Client: The target is the UPF0225 protein FHX52_1342 from Actinomycetes, possibly just one domain of it.

Target sequence: MTLGGGSRVVPEGELCPCDSTLPYAACCGPLVAGERLASTAEQLMRSRYTAYAVGEALHGWRTWHPATRPERVTPDPATTWTGLTVLRVEGGGEDDETGVVEFVARWREPSAGRGARTGELHEVSRFGRRAGRWLYVDGDVG

Starting nanobody: DVQLQASGGGSVQAGGSLRLSCVASQNISNRYLMGWYRQVPGSQRERVALILKESPDYAGSVEGRFTISRDNAKNSIYLQMNNLKPEDSAVYYCRAATFPAYWGQGTQVTVSS

Modelled complex:
């Protein structure tokens, strides 16, 4: 349940959680569902964000480069991802072998006491192509 | 990605103290939420203590007894647990709100009466 738990059905026509301004079905949906592979590093990064936002954490783990992938990832289901801003993309195009995507992801979480907190995560993520597939390698949090 | 390593658990008698440590694999600025959770078998994980910048936040059951702190130079957070009670027995986990957020291995705390 925790790794794949908490999945939600995204209504037809709903905008993609990754804030691309496209409908989910025309943006990250097919990637999260495993129906298409990402063509670019940015597309992969957006699909990984969206997968966590909609509770499909296995997409995130399966698109992690095996050389850097941790043994286990158990996302906290109480985290609500509330927005994404892509700041910079270097390389990662259809003909490239590596890429970098810098982004800010916003979140909301319950406090230990009462109420909730909000915040941001800033990451510079590195991607590589392996056997024709874009994969997340690692990233610097700052 | 950030990996986390929790340590410092053990067995103590009620009224005792323990200090838990959690080391991150890379430097995490103080603007990231970090914290401690605990879980007994058969229950959901409970938020124990969280810290964002210098602003700690505690579950009511531990307020006044536990203190969370961070040392950015060592990429670490700590949980000082004083006046421990048998109901504090649990596996304690540390977590950072990174993307994707993930959990470290837990450390067992056992408090005997």
């Amino acid at each position: 349940m925790t790794l794949g738990g908490g999945s939600r059905v995204v209504p037809e026509g709903e905008l993609c959680p990754c804030d691309s301004t496209l409908p989910y079905a025309a943006c990250c949906g097919p990637l999260v569902a495993g129906e298409r592979l990402a063509s670019t590093a940015e597309q992969l990064m957006r699909s990984r964000y969206t997968a966590y936002a909609v509770g499909e954490a296995l997409h995130g783990w399966r698109t992690w480069h095996p050389a850097t992938r941790p043994e286990r990832v158990t996302p906290d289901p109480a985290t609500t991802w509330t927005g994404l801003t892509v700041l910079r993309v270097e390389g990662g195009g259809e003909d490239d072998e590596t890429g970098v995507v810098e982004f800010v992801a916003r979140w909301r979480e319950p406090s230990a006491g009462r109420g909730a907190r909000t915040g941001e995560l800033h990451e510079v993520s590195r991607f590589g192509r392996r056997a024709g597939r874009w994969l997340y390698v690692d990233g610097d949090v700052g | 990605d950030v990996q986390l390593q929790a340590s410092g658990g053990g067995s103590v008698q009620a009224g005792g103290s323990l200090r838990l440590s959690c080391v991150a694999s890379q430097n995490i600025s103080n603007r990231y939420l970090m914290g401690w959770y605990r879980q007994v078998p058969g229950s959901q994980r409970e938020r124990v203590a969280l810290i964002l910048k210098e602003s700690p936040d505690y579950a009511g059951s531990v307020e006044g007894r536990f203190t969370i702190s961070r040392d950015n130079a060592k990429n670490s957070i700590y949980l000082q647990m004083n006046n421990l009670k048998p109901e504090d027995s649990a596996v304690y986990y540390c977590r950072a709100a990174t993307f994707p957020a993930y959990w470290g291995q837990g450390t067992q705390v056992t408090v005997s009466s």

How does this design sit?

Consultant: All structures and binding effects here are computed estimates, not measurements. Numbering runs sequentially along each chain, without an antibody scheme.

In the binder's CDR3, Phe99 nestles among the target's Tyr49, Tyr52, Trp81, Phe103 and Leu121, while Pro100 rests against target Tyr52 and Trp64. Binder Arg95 forms salt bridges with target Asp76 and Glu109. CDR1 reaches the target's C-terminal end and Trp107, and CDR2 lies along its 111–117 stretch.

Client: Does Pro100Gly bring about stronger binding than the starting design has?

Consultant: No, binding is predicted to weaken. The proline ring lies against the target's Tyr52 and Trp64, whereas the glycine variant has no reliable placement. Losing that ring may cost packing and CDR3 rigidity in this particular background. The start remains the working design.

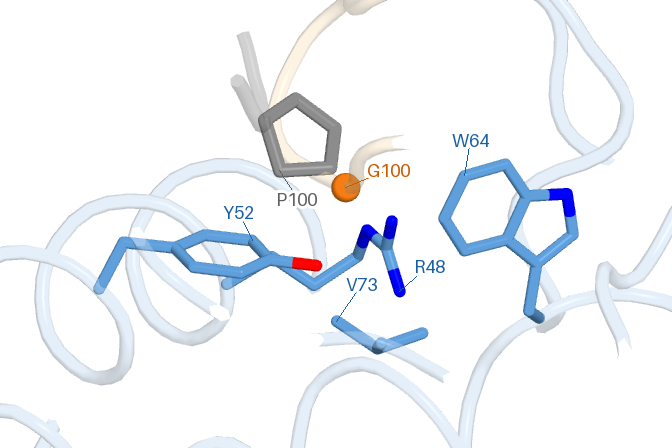
Pro100Gly near target Tyr52, Trp64 and Val73, with the old side chain gray, the new one orange and target residues blue. These views use one predicted model apiece and draw its polar contacts as dashes; the text goes by what most predictions agree on, which may be fewer bonds.

Client: What is the expected effect of Gln26Asn with Pro56Gln?

Consultant: They are expected to diminish binding. Gln26 in CDR1 hydrogen-bonds to the backbone of target Gly139 and Val141, and Pro56 in CDR2 only grazes target Arg117. The variant's position is uncertain. Asparagine may be too short for those bonds, or removing proline may loosen CDR2, but the effects cannot be separated. Neither mutation is kept.

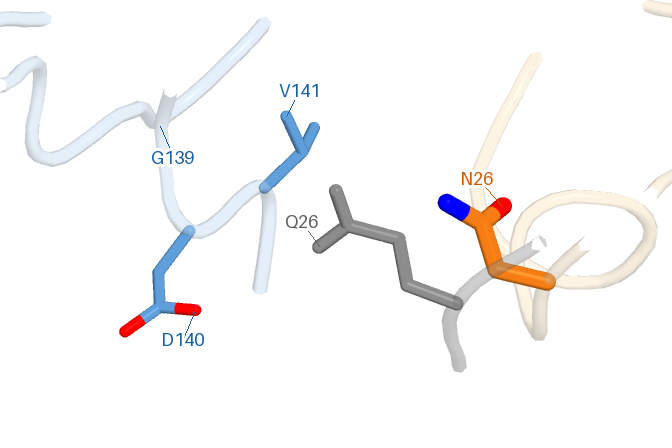
Gln26Asn beside target Gly139, Asp140 and Val141.

Client: Is the variant with Leu33Arg and Phe99Leu a poorer binder than the working design?

Consultant: No, it is predicted to be a far better one. In CDR1, Arg33 keeps leucine's packing against target Trp107 and Glu109, adding a salt bridge to Glu109 and a hydrogen bond to Thr79. Arginine plausibly suits a spot where an aromatic ring adjoins an acid. Leu99 retains phenylalanine's four aromatic partners but loses target Leu121.

The binder also shifts, gaining framework contact with target Pro77 and Ala78 and giving up some contacts near its own N-terminus. Neither mutation can take sole credit, and both enter the working design.

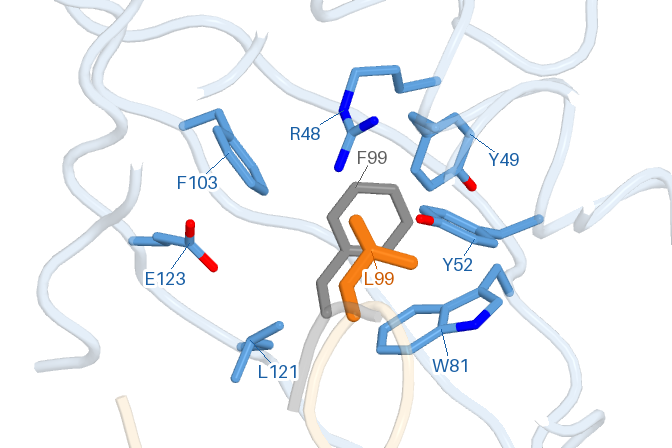
Phe99Leu among target Tyr49, Tyr52, Trp81, Phe103 and Leu121.

Client: Does the nanobody bind better with Ser55Arg?

Consultant: No, worse, by the prediction. Ser55 in CDR2 hydrogen-bonds with target Arg117, which the new arginine scarcely reaches. Binder Asp57 also loses its packing against target Ser111. A long, positive side chain may be unwelcome beside another arginine. Serine stays.

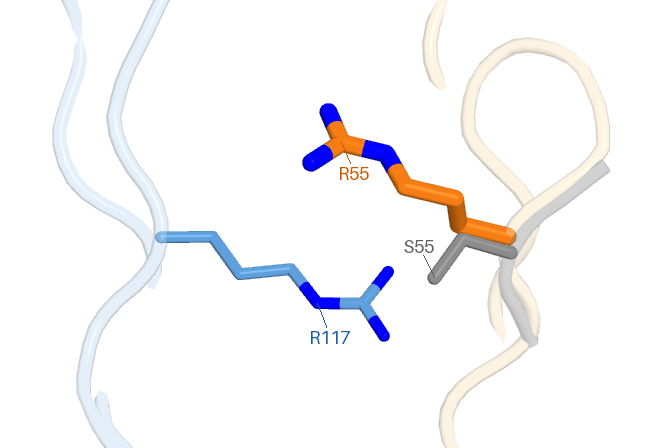
Ser55Arg next to target Arg117.

Client: Is my colleague right that Ala97Ile binds more poorly than the working design?

Consultant: Yes, the predicted binding is far poorer. Ala97 in CDR3 just brushes target Asp76, and with isoleucine no dependable pose emerges. I infer that there is little room for a bulky, branched side chain here. Alanine is retained.

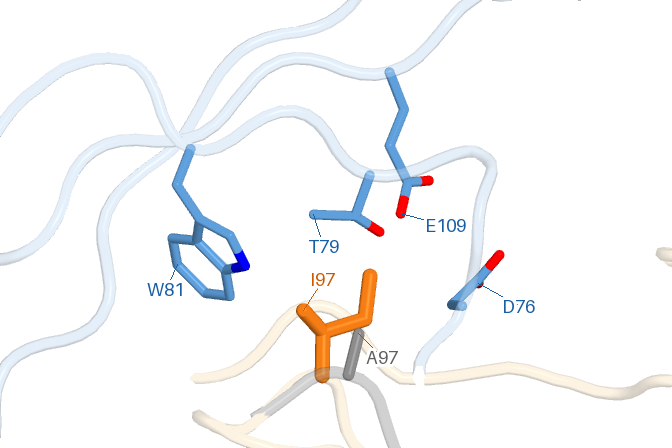
Ala97Ile near target Asp76, Thr79, Trp81 and Glu109.

Client: Does Arg31Glu give better affinity than the working design has?

Consultant: No, computed affinity is about equal. Arg31 in CDR1 touches the target's terminal Gly142 and hydrogen-bonds to its backbone, while glutamate keeps only the touch. Elsewhere, binder Arg47 gains a hydrogen bond to target Pro110, and binder Arg95 loses one to Thr79. Charge at position 31 seems to matter little in this pose, and the mutation is not adopted.

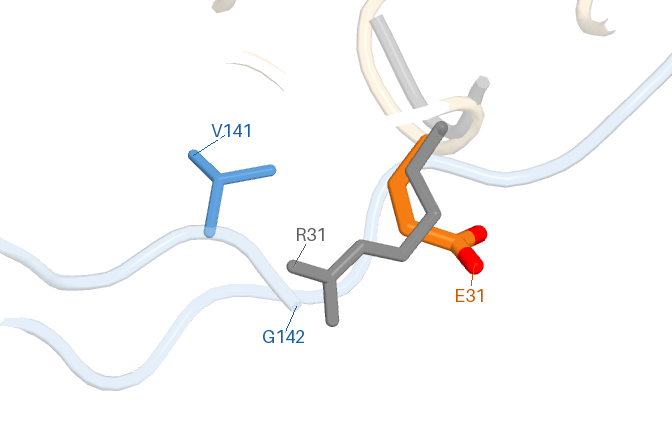
Arg31Glu beside target Val141 and Gly142.

Client: Does Leu52His strengthen binding?

Consultant: Yes, stronger binding is predicted. At this CDR2 position, both leucine and histidine lie against target Trp107, and binder Arg95 loses its hydrogen bond to Thr79, so the contacts do not explain the gain. A flat, polar ring might fit the tryptophan better. His52 joins the working design.

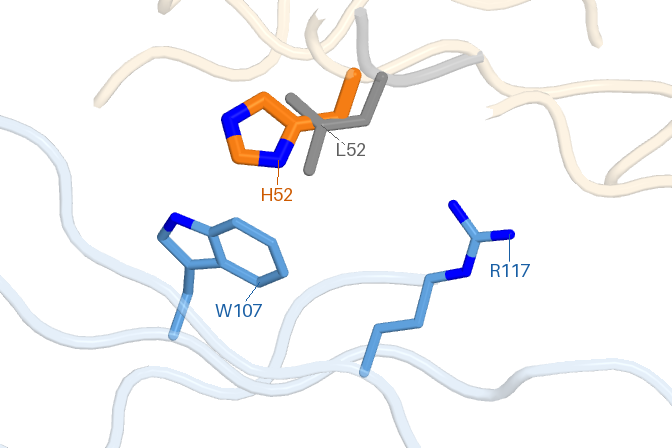
Leu52His with target Trp107 and Arg117.

Client: What should I expect from Lys53Arg together with Pro100Gly?

Consultant: The pair is expected to enhance binding. Neither lysine nor arginine at CDR2 position 53 makes a lasting target contact. Gly100 only skims target Tyr52, Val73 and Thr74, where proline packed against Tyr52, Trp64 and Val73. The binder resettles: its Arg47 meets target Pro110 and Ala112 and its Leu50 meets Ala112, while its Tyr37 lets go of Asp76 and Pro77.

Pro100Gly alone was unfavorable in the starting design, so its effect may depend on the intervening mutations, or Arg53 may compensate. Both mutations are carried forward.

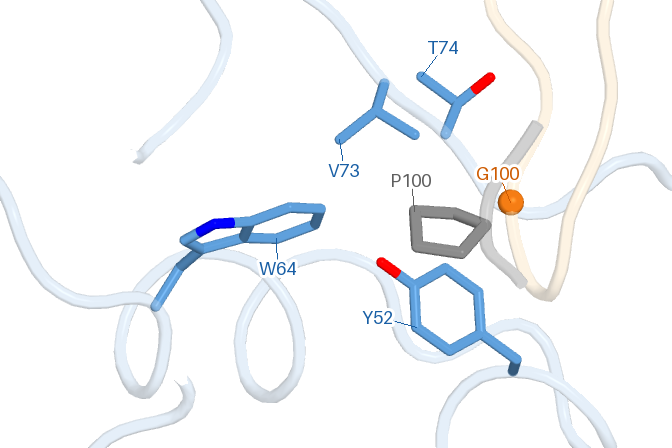
Pro100Gly beside target Tyr52, Trp64, Val73 and Thr74.

Client: Is the Arg33Lys variant a poorer binder than the working design?

Consultant: Yes, far poorer in the prediction. Arg33 lies against target Trp107 and forms a salt bridge with Glu109, but lysine hardly meets either. The binder moves, its Arg47 pairs with Glu109 instead, and its packing against target Pro110 and Ala112 is lost. Positive charge alone appears insufficient, and arginine's reach and flat guanidinium group probably matter. Arg33 stays.

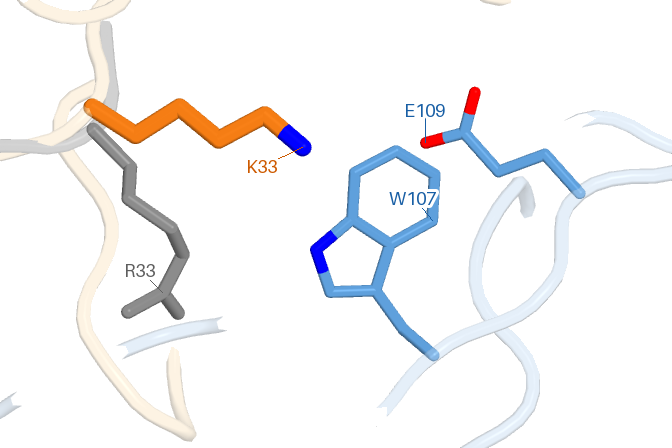
Arg33Lys near target Trp107 and Glu109, with the old binder laid onto the new pose.

Client: Does the nanobody bind better with Ser55Val?

Consultant: Yes, modelled binding is better. Serine's backbone hydrogen bond with target Arg117 gives way to a faint touch, and binder Arg31 gains packing against target Leu121. The local contacts offer no clear explanation. Arginine also lost that bond and fared worse, so perhaps a compact, uncharged side chain is what suits this loop. Val55 goes into the working design.

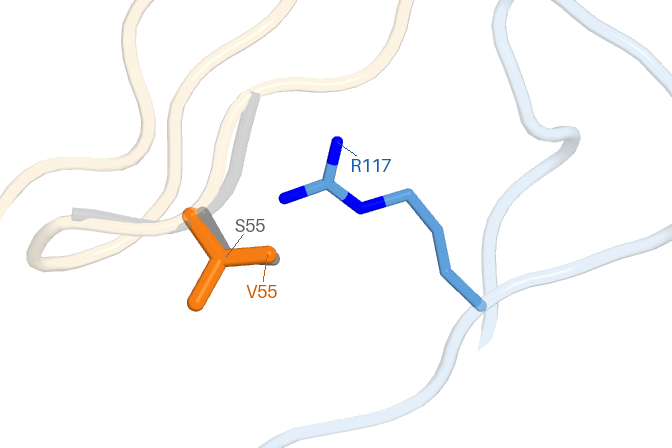
Ser55Val next to target Arg117.

Client: My colleague thinks Tyr58Leu with Arg95Asn binds more poorly. Is that so?

Consultant: Yes, binding is predicted to be much weaker. Tyr58 in CDR2 shares a backbone hydrogen bond with target Gly113, and Arg95 bridges target Asp76 and Glu109. Neither replacement holds a steady contact. The binder shifts, its N-terminus meeting the target's 68–71 loop while its Arg31 leaves Leu121 and Glu123. Short, neutral asparagine cannot replace two salt bridges, a likely cause, though Leu58 may contribute. Both are rejected.

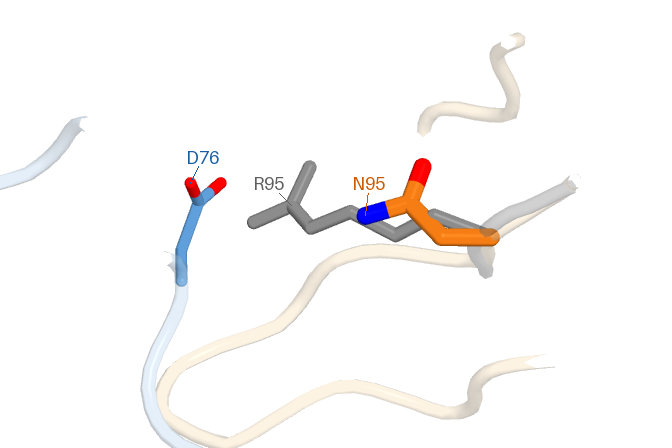
Arg95Asn near target Asp76, with the old binder laid onto the new pose.

Client: Do Arg33Leu and Arg95Pro give better affinity?

Consultant: No, computed affinity is far poorer. The two arginines supply the salt bridges to target Glu109 and Asp76, and the variant has no trustworthy placement. It presumably leaves those acids without their partners, and proline may also distort the base of CDR3. The working design is unchanged.

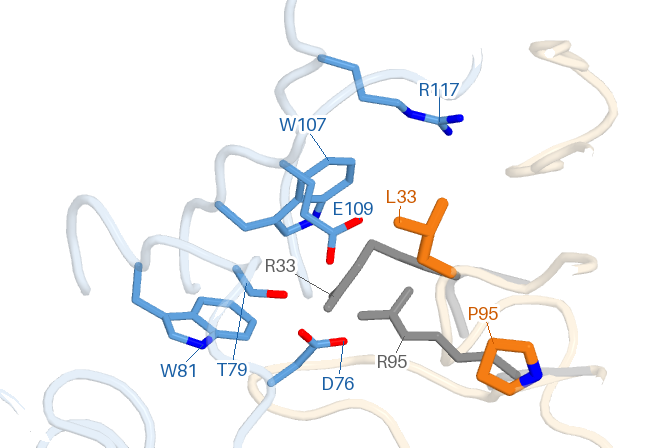
Arg33Leu and Arg95Pro near target Asp76, Trp107 and Glu109, with the variant laid onto the earlier design's pose.

Client: Do Arg33Met and Leu99Phe bring about stronger binding?

Consultant: No, predicted binding weakens sharply. Arg33 engages target Trp107 and Glu109, and Leu99 now sits among target Tyr49, Tyr52, Trp81 and Leu121. The variant cannot be placed with confidence. Methionine is long but cannot form a salt bridge. Phenylalanine fitted the starting pose, though it might crowd this one, so the blame is unresolved. Neither mutation is kept.

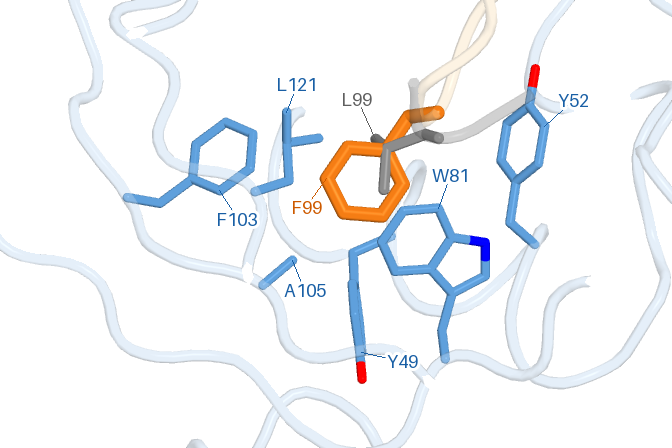
Leu99Phe among target Tyr49, Tyr52, Trp81, Phe103 and Leu121.

Client: What is the expected effect of Thr98Asn?

Consultant: It is expected to diminish binding greatly. Both side chains at this CDR3 position touch target Leu121. However, binder Arg31 loses its packing against Leu121 and Glu123, along with its salt bridge to Glu123. Threonine's branched shape and methyl group may suit the leucine and help position neighboring CDR1. Thr98 stays.

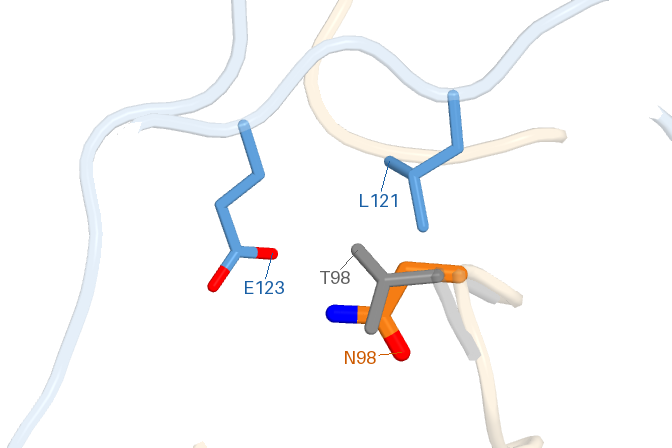
Thr98Asn beside target Leu121 and Glu123.

Client: Is the variant with Thr98Asn and Gly100Ala a poorer binder than the working design?

Consultant: Yes, it is predicted to be poorer, though less severely than with Thr98Asn alone. Asn98 still touches target Leu121, the same Arg31 contacts disappear, and binder Arg33 comes close to the like-charged target Arg117. Ala100 packs against target Tyr52, which glycine only skimmed. That may soften the loss, but alanine is untested alongside Thr98. Neither mutation is adopted.

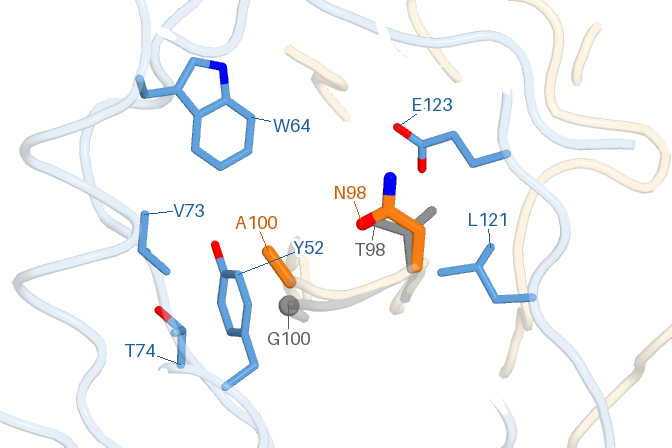
Thr98Asn and Gly100Ala with target Tyr52, Val73, Leu121 and Glu123.

Client: Which design is best overall?

Consultant: The one carrying Leu33Arg, Leu52His, Lys53Arg, Ser55Val, Phe99Leu and Pro100Gly. It is predicted to bind far better than the start, with a confidently modelled interface.

Final sequence: DVQLQASGGGSVQAGGSLRLSCVASQNISNRYRMGWYRQVPGSQRERVALIHREVPDYAGSVEGRFTISRDNAKNSIYLQMNNLKPEDSAVYYCRAATLGAYWGQGTQVTVSS

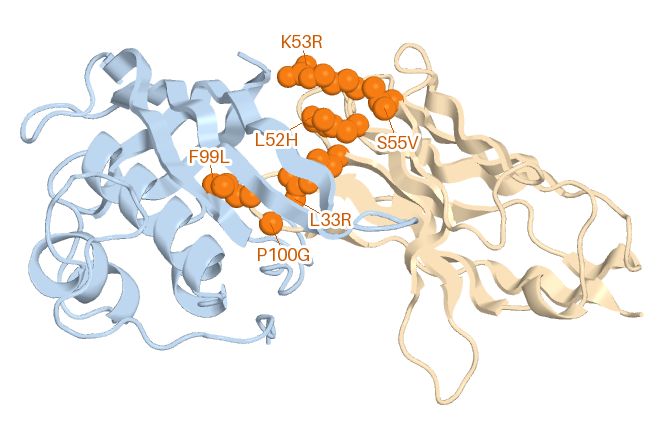
The final complex, with the target pale blue, the binder pale orange and the side chains that differ from the start as orange spheres.

Client: What does this target want from a binder?

Consultant: The predictions favor arginines at binder positions 33 and 95, facing target Glu109 and Asp76, with Arg33 also lying against Trp107. They favor a hydrophobic residue at 99, leucine in the best design, among target Tyr49, Tyr52 and Trp81, and threonine at 98 against Leu121.

In CDR2, they favor histidine at 52 against target Trp107 and compact valine at 55, while binder Asp57 and Tyr58 hold the target's 111–117 stretch. Binder Arg31 pairs with target Glu123 in the final pose, although its charge seemed dispensable earlier. Glycine at 100 is favored only in combination with other mutations.

They disfavor lysine at 33, bulky isoleucine at 97, asparagine at 98, arginine at 55, and combinations that strip away the salt bridges to target Asp76 and Glu109.